Designing a nanobody against an Actinomycetes response regulator

Target, a response regulator from Actinomycetes: MTATPGRRLRIIIADDQASVRQGLELLLGALPDFDVVAAAADGRQAVDQVAEHHPDAILLDLHMPVMDGVEATRILTAEHPEVAIVVLTTYFDDASVLDALRGGARSYLTKDADRKDIAHALRAAADGLAVFDPRVHAALLSA

Starting nanobody (both chains numbered sequentially): QVQLQESGGGLVQAGGSLRLSCAASGNPILNFIMGWYRQAPGKEREFVAAISSDGITYYADSVKGRFTISRDNAKNTVYLQMNSLKPEDTAVYYCASLLGRYWGQGTQVTVSS

Predicted complex (target, then binder):
Amino acid sequence: MTATPGRRLRIIIADDQASVRQGLELLLGALPDFDVVAAAADGRQAVDQVAEHHPDAILLDLHMPVMDGVEATRILTAEHPEVAIVVLTTYFDDASVLDALRGGARSYLTKDADRKDIAHALRAAADGLAVFDPRVHAALLSA
Amino acid sequence: QVQLQESGGGLVQAGGSLRLSCAASGNPILNFIMGWYRQAPGKEREFVAAISSDGITYYADSVKGRFTISRDNAKNTVYLQMNSLKPEDTAVYYCASLLGRYWGQGTQVTVSS
Repeated sequence: MTATPGRRLRIIIADDQASVRQGLELLLGALPDFDVVAAAADGRQAVDQVAEHHPDAILLDLHMPVMDGVEATRILTAEHPEVAIVVLTTYFDDASVLDALRGGARSYLTKDADRKDIAHALRAAADGLAVFDPRVHAALLSA
Repeated sequence: QVQLQESGGGLVQAGGSLRLSCAASGNPILNFIMGWYRQAPGKEREFVAAISSDGITYYADSVKGRFTISRDNAKNTVYLQMNSLKPEDTAVYYCASLLGRYWGQGTQVTVSS
């Protein structure tokens, strides 16, 4: 149905909570233009899964064990610059959001995002566009 | 800030029904994907059901046809109607936002054989 029939946006999900990964896989998997190709429980797994699967984008939680999302972002940007990084955060004023954006993340979502917000951010990021919450945008401009 | 409070859990015999409620306070949950998760002793927390802001519902295979998630925006509340309950449905049930930002304290559901 989309402009590229048979081509789906290939996504990796990285979040340390199994319940969140399960819900996102179900939610994104129900959309005809998305393919969740792998899931990761920490930043090390996220980096490894990106290298293995070569996704279009990764939805990356910032606070994970072993390797956090900021560190994962830096590695992914250096090693896989073609992969769009959309970070997840609990709070818009989390200093880690700014660090991840400076490290190469394309955009971010707060964990109050709805289905349409998640899908929109991932589609935009894969097209080279950024989607920001106005509160974070203002903080970046005033830095 | 959103606070979530579950109610409606309890002890029920196999084949019975329960209706769980999740009342939200603080901010409205109208734009959130809301869900129910459960955790049995010694197991990981698992997804049960979710409902998007526009009313699209999602269910784990193990509960399809038996459970129904719904929302009442006027009451800022999410419900889980659980029918044809089985002993394997025994768990603590948590109301949560899908991305894990907000979690309730949980309500115990025990299904006796």

The structures here are computed rather than measured, so every effect on binding is a prediction.

Q: What happens with G100->Q/R101->G in the nanobody's CDR3?

A: The pair is predicted to be advantageous and becomes the reference, the design on which the next round builds. Removing R101 costs a salt bridge to target D112 and contacts with T90 and K111. However, Q100 hydrogen bonds to the target's K111 backbone, where glycine only grazed Q17 and V20. The pose shifts, and nanobody Y37, L98 and L99 gain contacts with target Q22, S19 and V20, respectively.

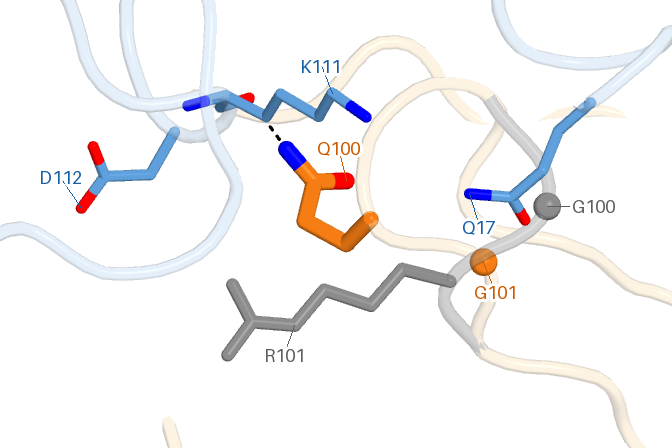
G100->Q/R101->G near target Q17, K111 and D112, with the old binder overlaid on the new pose, old side chains gray, new ones orange and target residues blue. These views use one predicted model apiece and draw its polar contacts as dashes; the text goes by what most predictions agree on, which may be fewer bonds.

Q: How does D54->H/Y58->V in CDR2 fare?

A: It is far inferior by the score. The reference has a salt bridge from D54 to target R115 and rests Y58 against target L26, while the variant yields no reliable binding arrangement. Losing the negative charge, the large ring or both could be responsible.

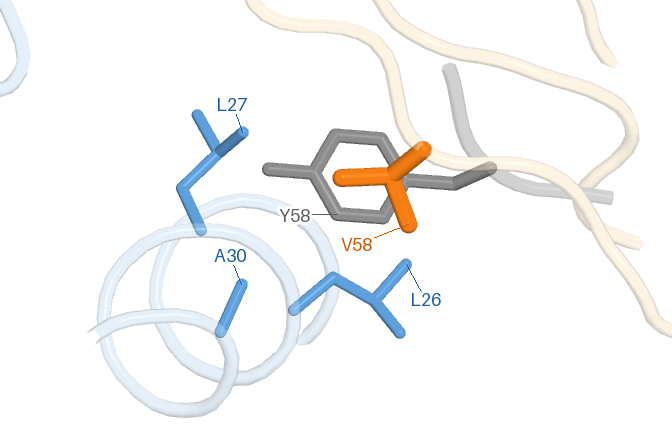
Y58->V beside target L26, L27 and A30.

Q: What about F32->Y/T57->A, in CDR1 and CDR2?

A: These substitutions are predicted to be tolerated, with no real change, and are not kept. Tyrosine lies against target D112 as phenylalanine did, and neither threonine nor alanine at nanobody position 57 holds a steady contact.

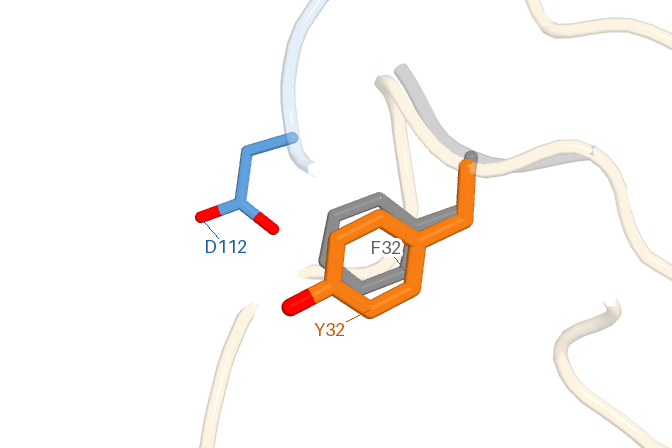
F32->Y beside target D112.

Q: What does N31->R/S52->D do in those same loops?

A: The variant is superior by the score and becomes the reference. N31 only skimmed the target loop from D112 to D114, whereas the long, positive R31 hydrogen bonds to the D112 backbone and forms salt bridges with D114 and D117. Nanobody D52 packs against target L27, which serine hardly reached, and pairs with R115. Both new charges complement the target, so neither can take sole credit.

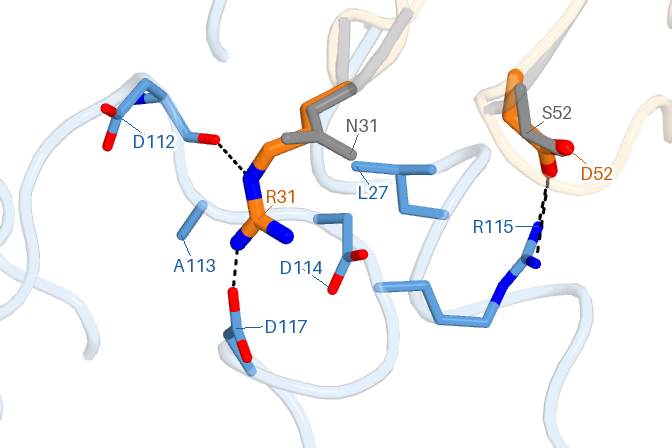
N31->R/S52->D among target L27, D112, D114, R115 and D117.

Q: What if Q100->G restores the original glycine in CDR3?

A: The reversal is predicted to be severely damaging. The hydrogen bond to the target's K111 backbone gives way to faint contact with Q17 and V20, the pose moves, and nanobody R31 loses its links to target D112 and D114. This round isolates the glutamine and suggests that it helps position the whole nanobody.

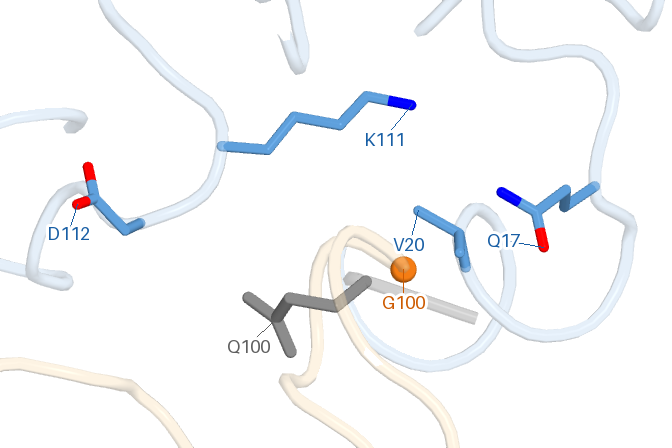
Q100->G near target Q17, V20, K111 and D112.

Q: How does S53->L in CDR2 compare with the reference?

A: By the score, it is far inferior. Serine only brushed target D114, while leucine presses a nonpolar group against this acid. Nanobody R31 loses its hydrogen bond and salt bridges, and nanobody D54 ends up near the like-charged D114. The added bulk probably disturbs the surrounding charge pairing.

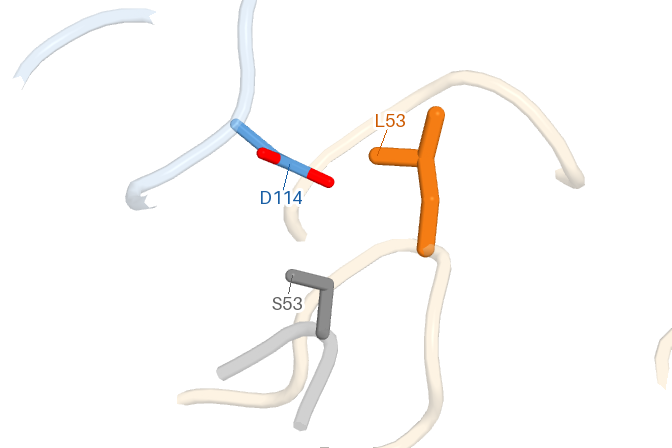
S53->L beside target D114.

Q: What follows from L98->K in CDR3?

A: It is predicted to be highly damaging. L98 sat against target G23 and used its backbone to hydrogen bond with S19 and V20, but with lysine no dependable complex emerges. Lysine has the same backbone groups, so the likely trouble is a charge placed against the helix surface that G23 leaves open.

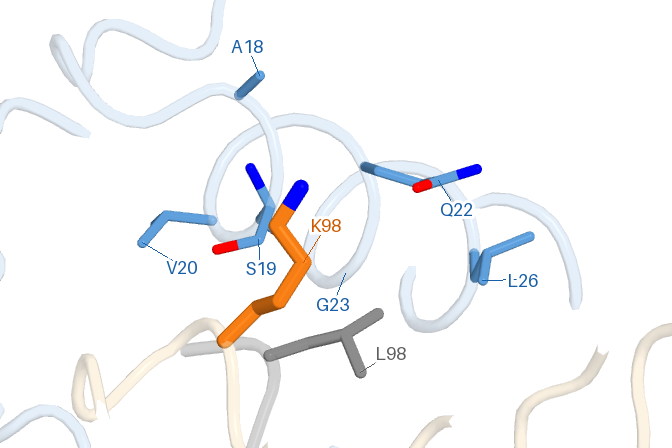
L98->K overlaid on the earlier pose, near target S19, V20, Q22 and G23.

Q: And L99->A, one position along?

A: This variant is far inferior by the score. Leucine packed against target V20, G23 and L24, whereas alanine scarcely reaches V20, L24 and K111. Nanobody L98 also loses its hydrogen bond to target S19. A methyl group seems too small to cover this hydrophobic patch.

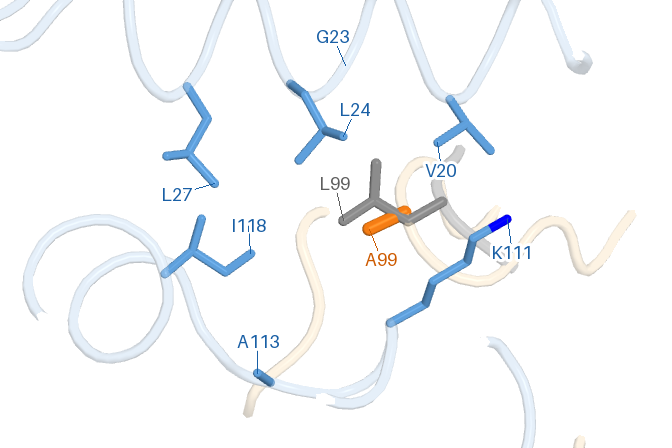
L99->A among target V20, G23, L24 and K111.

Q: What comes of D52->R/L98->E, in CDR2 and CDR3?

A: The combination is predicted to be severely damaging, and the nanobody cannot be placed with confidence. Arginine puts a positive charge where D52 paired with target R115, and glutamate puts a negative one where L98 covered target G23. Either could explain the result.

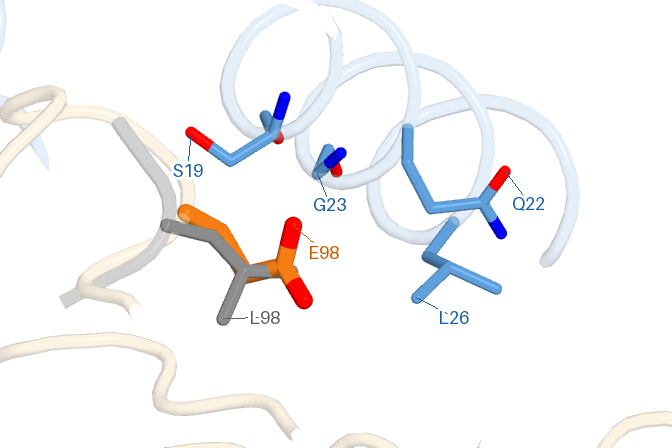
L98->E near target S19, Q22, G23 and L26.

Q: What is the effect of Y58->I in CDR2?

A: The design is far inferior by the score. Isoleucine touches target L26, L27 and A30, where tyrosine packed only against L26. Meanwhile, nanobody I33 leaves target L26, and R31 loses its links to target D112 and D114. Broader local contact apparently does not repay the losses elsewhere.

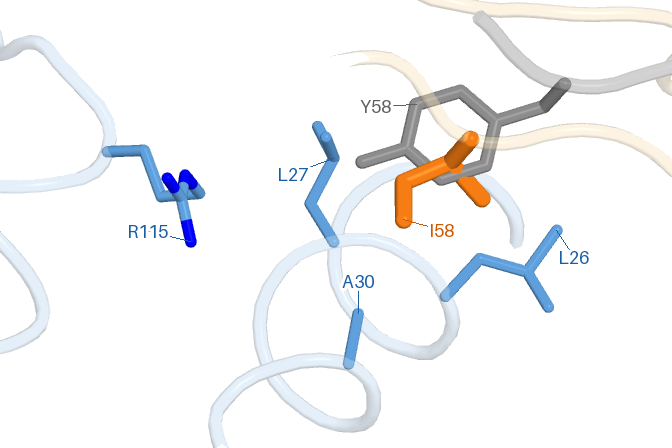
Y58->I beside target L26, L27, A30 and R115.

Q: How does CDR2 respond to D52->Y/Y58->T?

A: Together they are predicted to be highly damaging. The acid that paired with target R115 becomes a bulky neutral ring, and the ring that lay on target L26 becomes a small polar group. No trustworthy pose results, and the two effects cannot be separated.

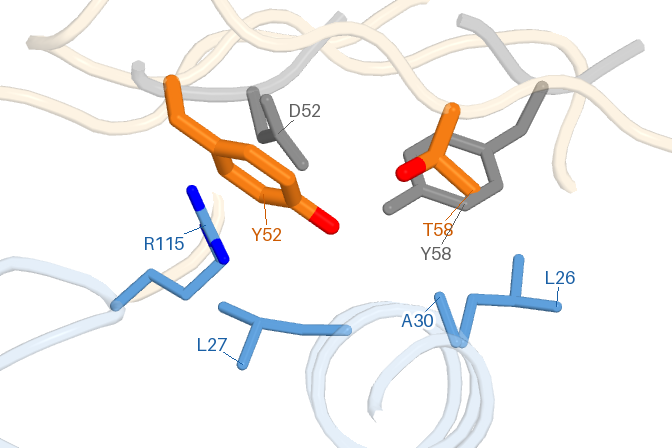
D52->Y/Y58->T near target L26, L27, A30 and R115.

Q: Where does F32->V/S53->N, in CDR1 and CDR2, leave the design?

A: It is about level by the score, so the reference stays. Valine gives up the phenylalanine's contact with target D112. Asparagine, like serine, only grazes target D114, and it also brushes R115. This suggests that the ring at 32 contributes little and that a compact polar residue fits at 53.

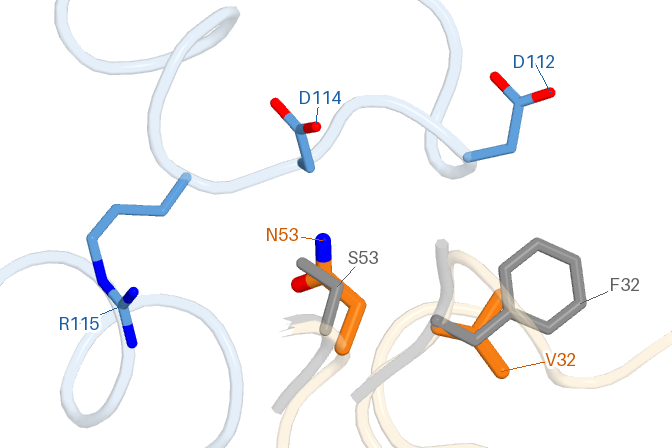
F32->V/S53->N near target D112, D114 and R115.

Q: What does S53->K bring to CDR2?

A: The substitution is predicted to be severely damaging. Lysine turns serine's faint contact with target D114 into a salt bridge, but the pose shifts and nanobody R31 loses its bonds to target D112, D114 and D117. As with leucine, a larger residue that engages D114 appears to displace a more valuable arginine.

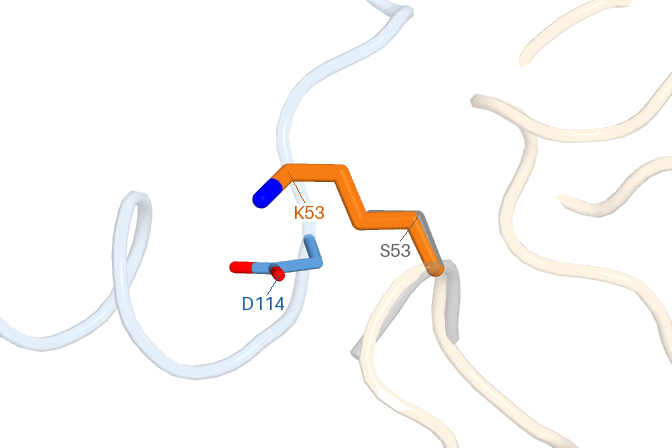
S53->K beside target D114, with the old binder overlaid on the new pose.

Q: How does F32->R in CDR1 turn out?

A: It is predicted to be advantageous and is carried forward as the reference. Phenylalanine merely rested against target D112, while arginine forms a salt bridge with it. Framework W103 also gains contact with target S19. Since the rounds containing tyrosine or valine here made little difference, the positive charge is the likely benefit.

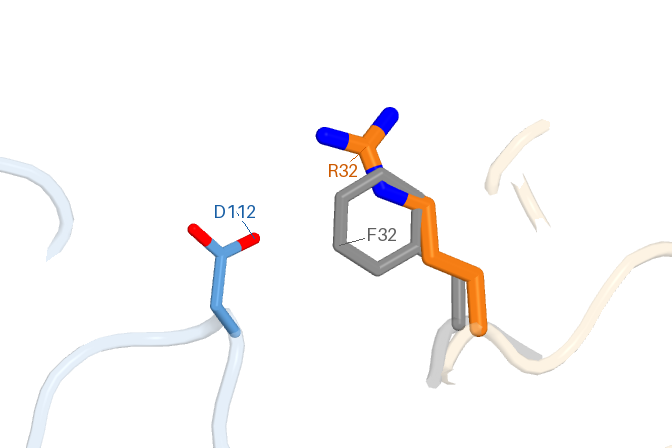
F32->R beside target D112.

Q: What happens when CDR2 takes Y58->L?

A: The result is far inferior by the score. In this reference, Y58 both packs against target L26 and hydrogen bonds to its backbone. Leucine touches L26 and L27 but has no hydroxyl for that bond. Nanobody I33 also loses target L26, and L98 loses its backbone bond to target V20. As with isoleucine, hydrophobicity alone seems insufficient.

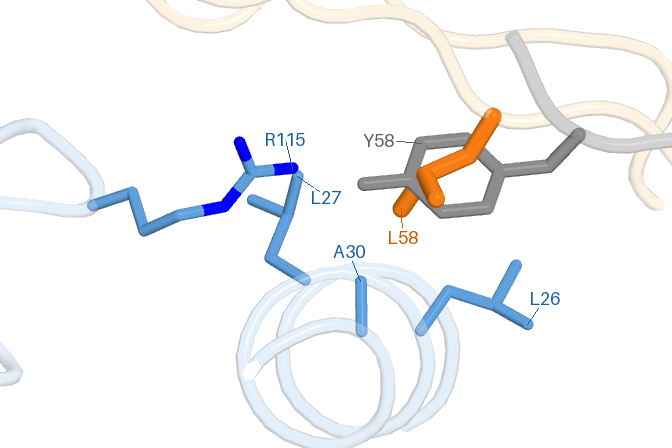
Y58->L beside target L26, L27, A30 and R115.

Q: And D52->S/Y58->K in the same loop?

A: This pair is predicted to be highly damaging. Packing by D52 on target L27 and by Y58 on target L26 dwindles to glancing contact, and the tyrosine's hydrogen bond disappears. Nanobody I33 and F47 also come away from L26, which a new contact between I56 and target A30 apparently cannot offset.

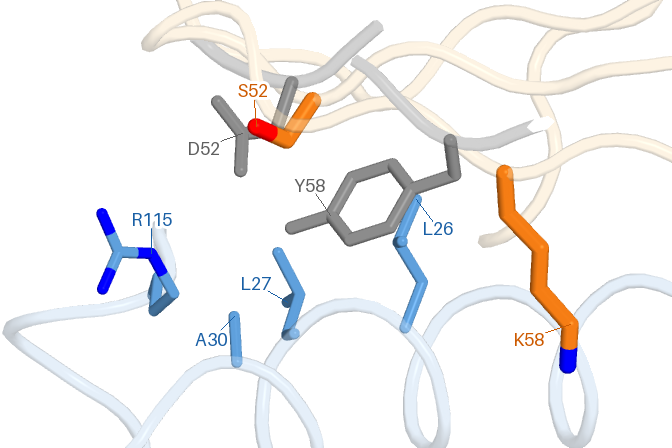
D52->S/Y58->K near target L26, L27, A30 and R115.

Q: What results from D52->F/L99->E, in CDR2 and CDR3?

A: By the score it is far inferior, and no convincing complex is modeled. Phenylalanine adds bulk where aspartate met target L27, while glutamate brings a charge to leucine's place against target V20, G23 and L24. Burying that charge is plausibly costly, though this round does not isolate it.

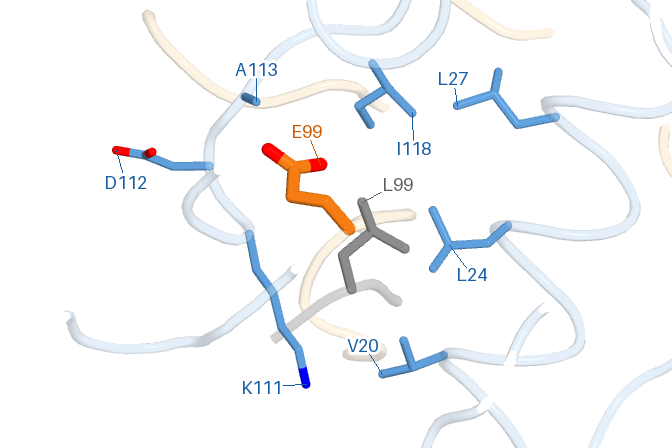
L99->E among target V20, L24, L27, K111 and I118.

Q: Which design is best overall?

A: The one carrying N31->R/F32->R/S52->D/G100->Q/R101->G is far superior to the start by the score, and its interface is predicted with confidence.

Its sequence is: QVQLQESGGGLVQAGGSLRLSCAASGNPILRRIMGWYRQAPGKEREFVAAIDSDGITYYADSVKGRFTISRDNAKNTVYLQMNSLKPEDTAVYYCASLLQGYWGQGTQVTVSS

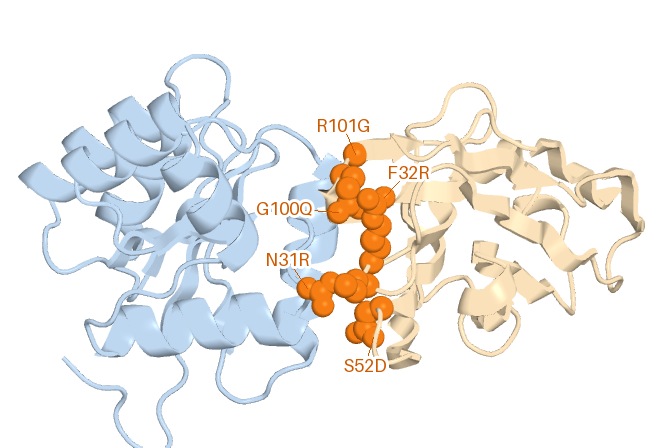
The whole final complex, with the target pale blue, the nanobody pale orange and side chains that differ from the start as orange spheres.

Q: What does this target want from a binder?

A: The predictions favor mostly hydrophobic cover for the target helix from S19 to L27. Nanobody L98 and L99 lie over V20, G23 and L24, while I33, F47 and Y58 gather around L26. Hydrogen bonds from nanobody Y37, Y58 and the L98 backbone accompany this packing, and glutamine at 100 reaches the target's K111 backbone.

Beside the helix, they favor complementary charges: arginines at nanobody 31 and 32 for target D112, D114 and D117, and aspartate at 54 for target R115. Aspartate at 52 packs against target L27, although its salt bridge to R115 is absent from the final model.

The predictions disfavor designs with a charge at nanobody 98 or 99, alanine at 99, glycine at 100, a large residue at 53, or any tested replacement for Y58, though some of these appear only in paired substitutions. They also disfavor new contacts won at the expense of those made by nanobody R31.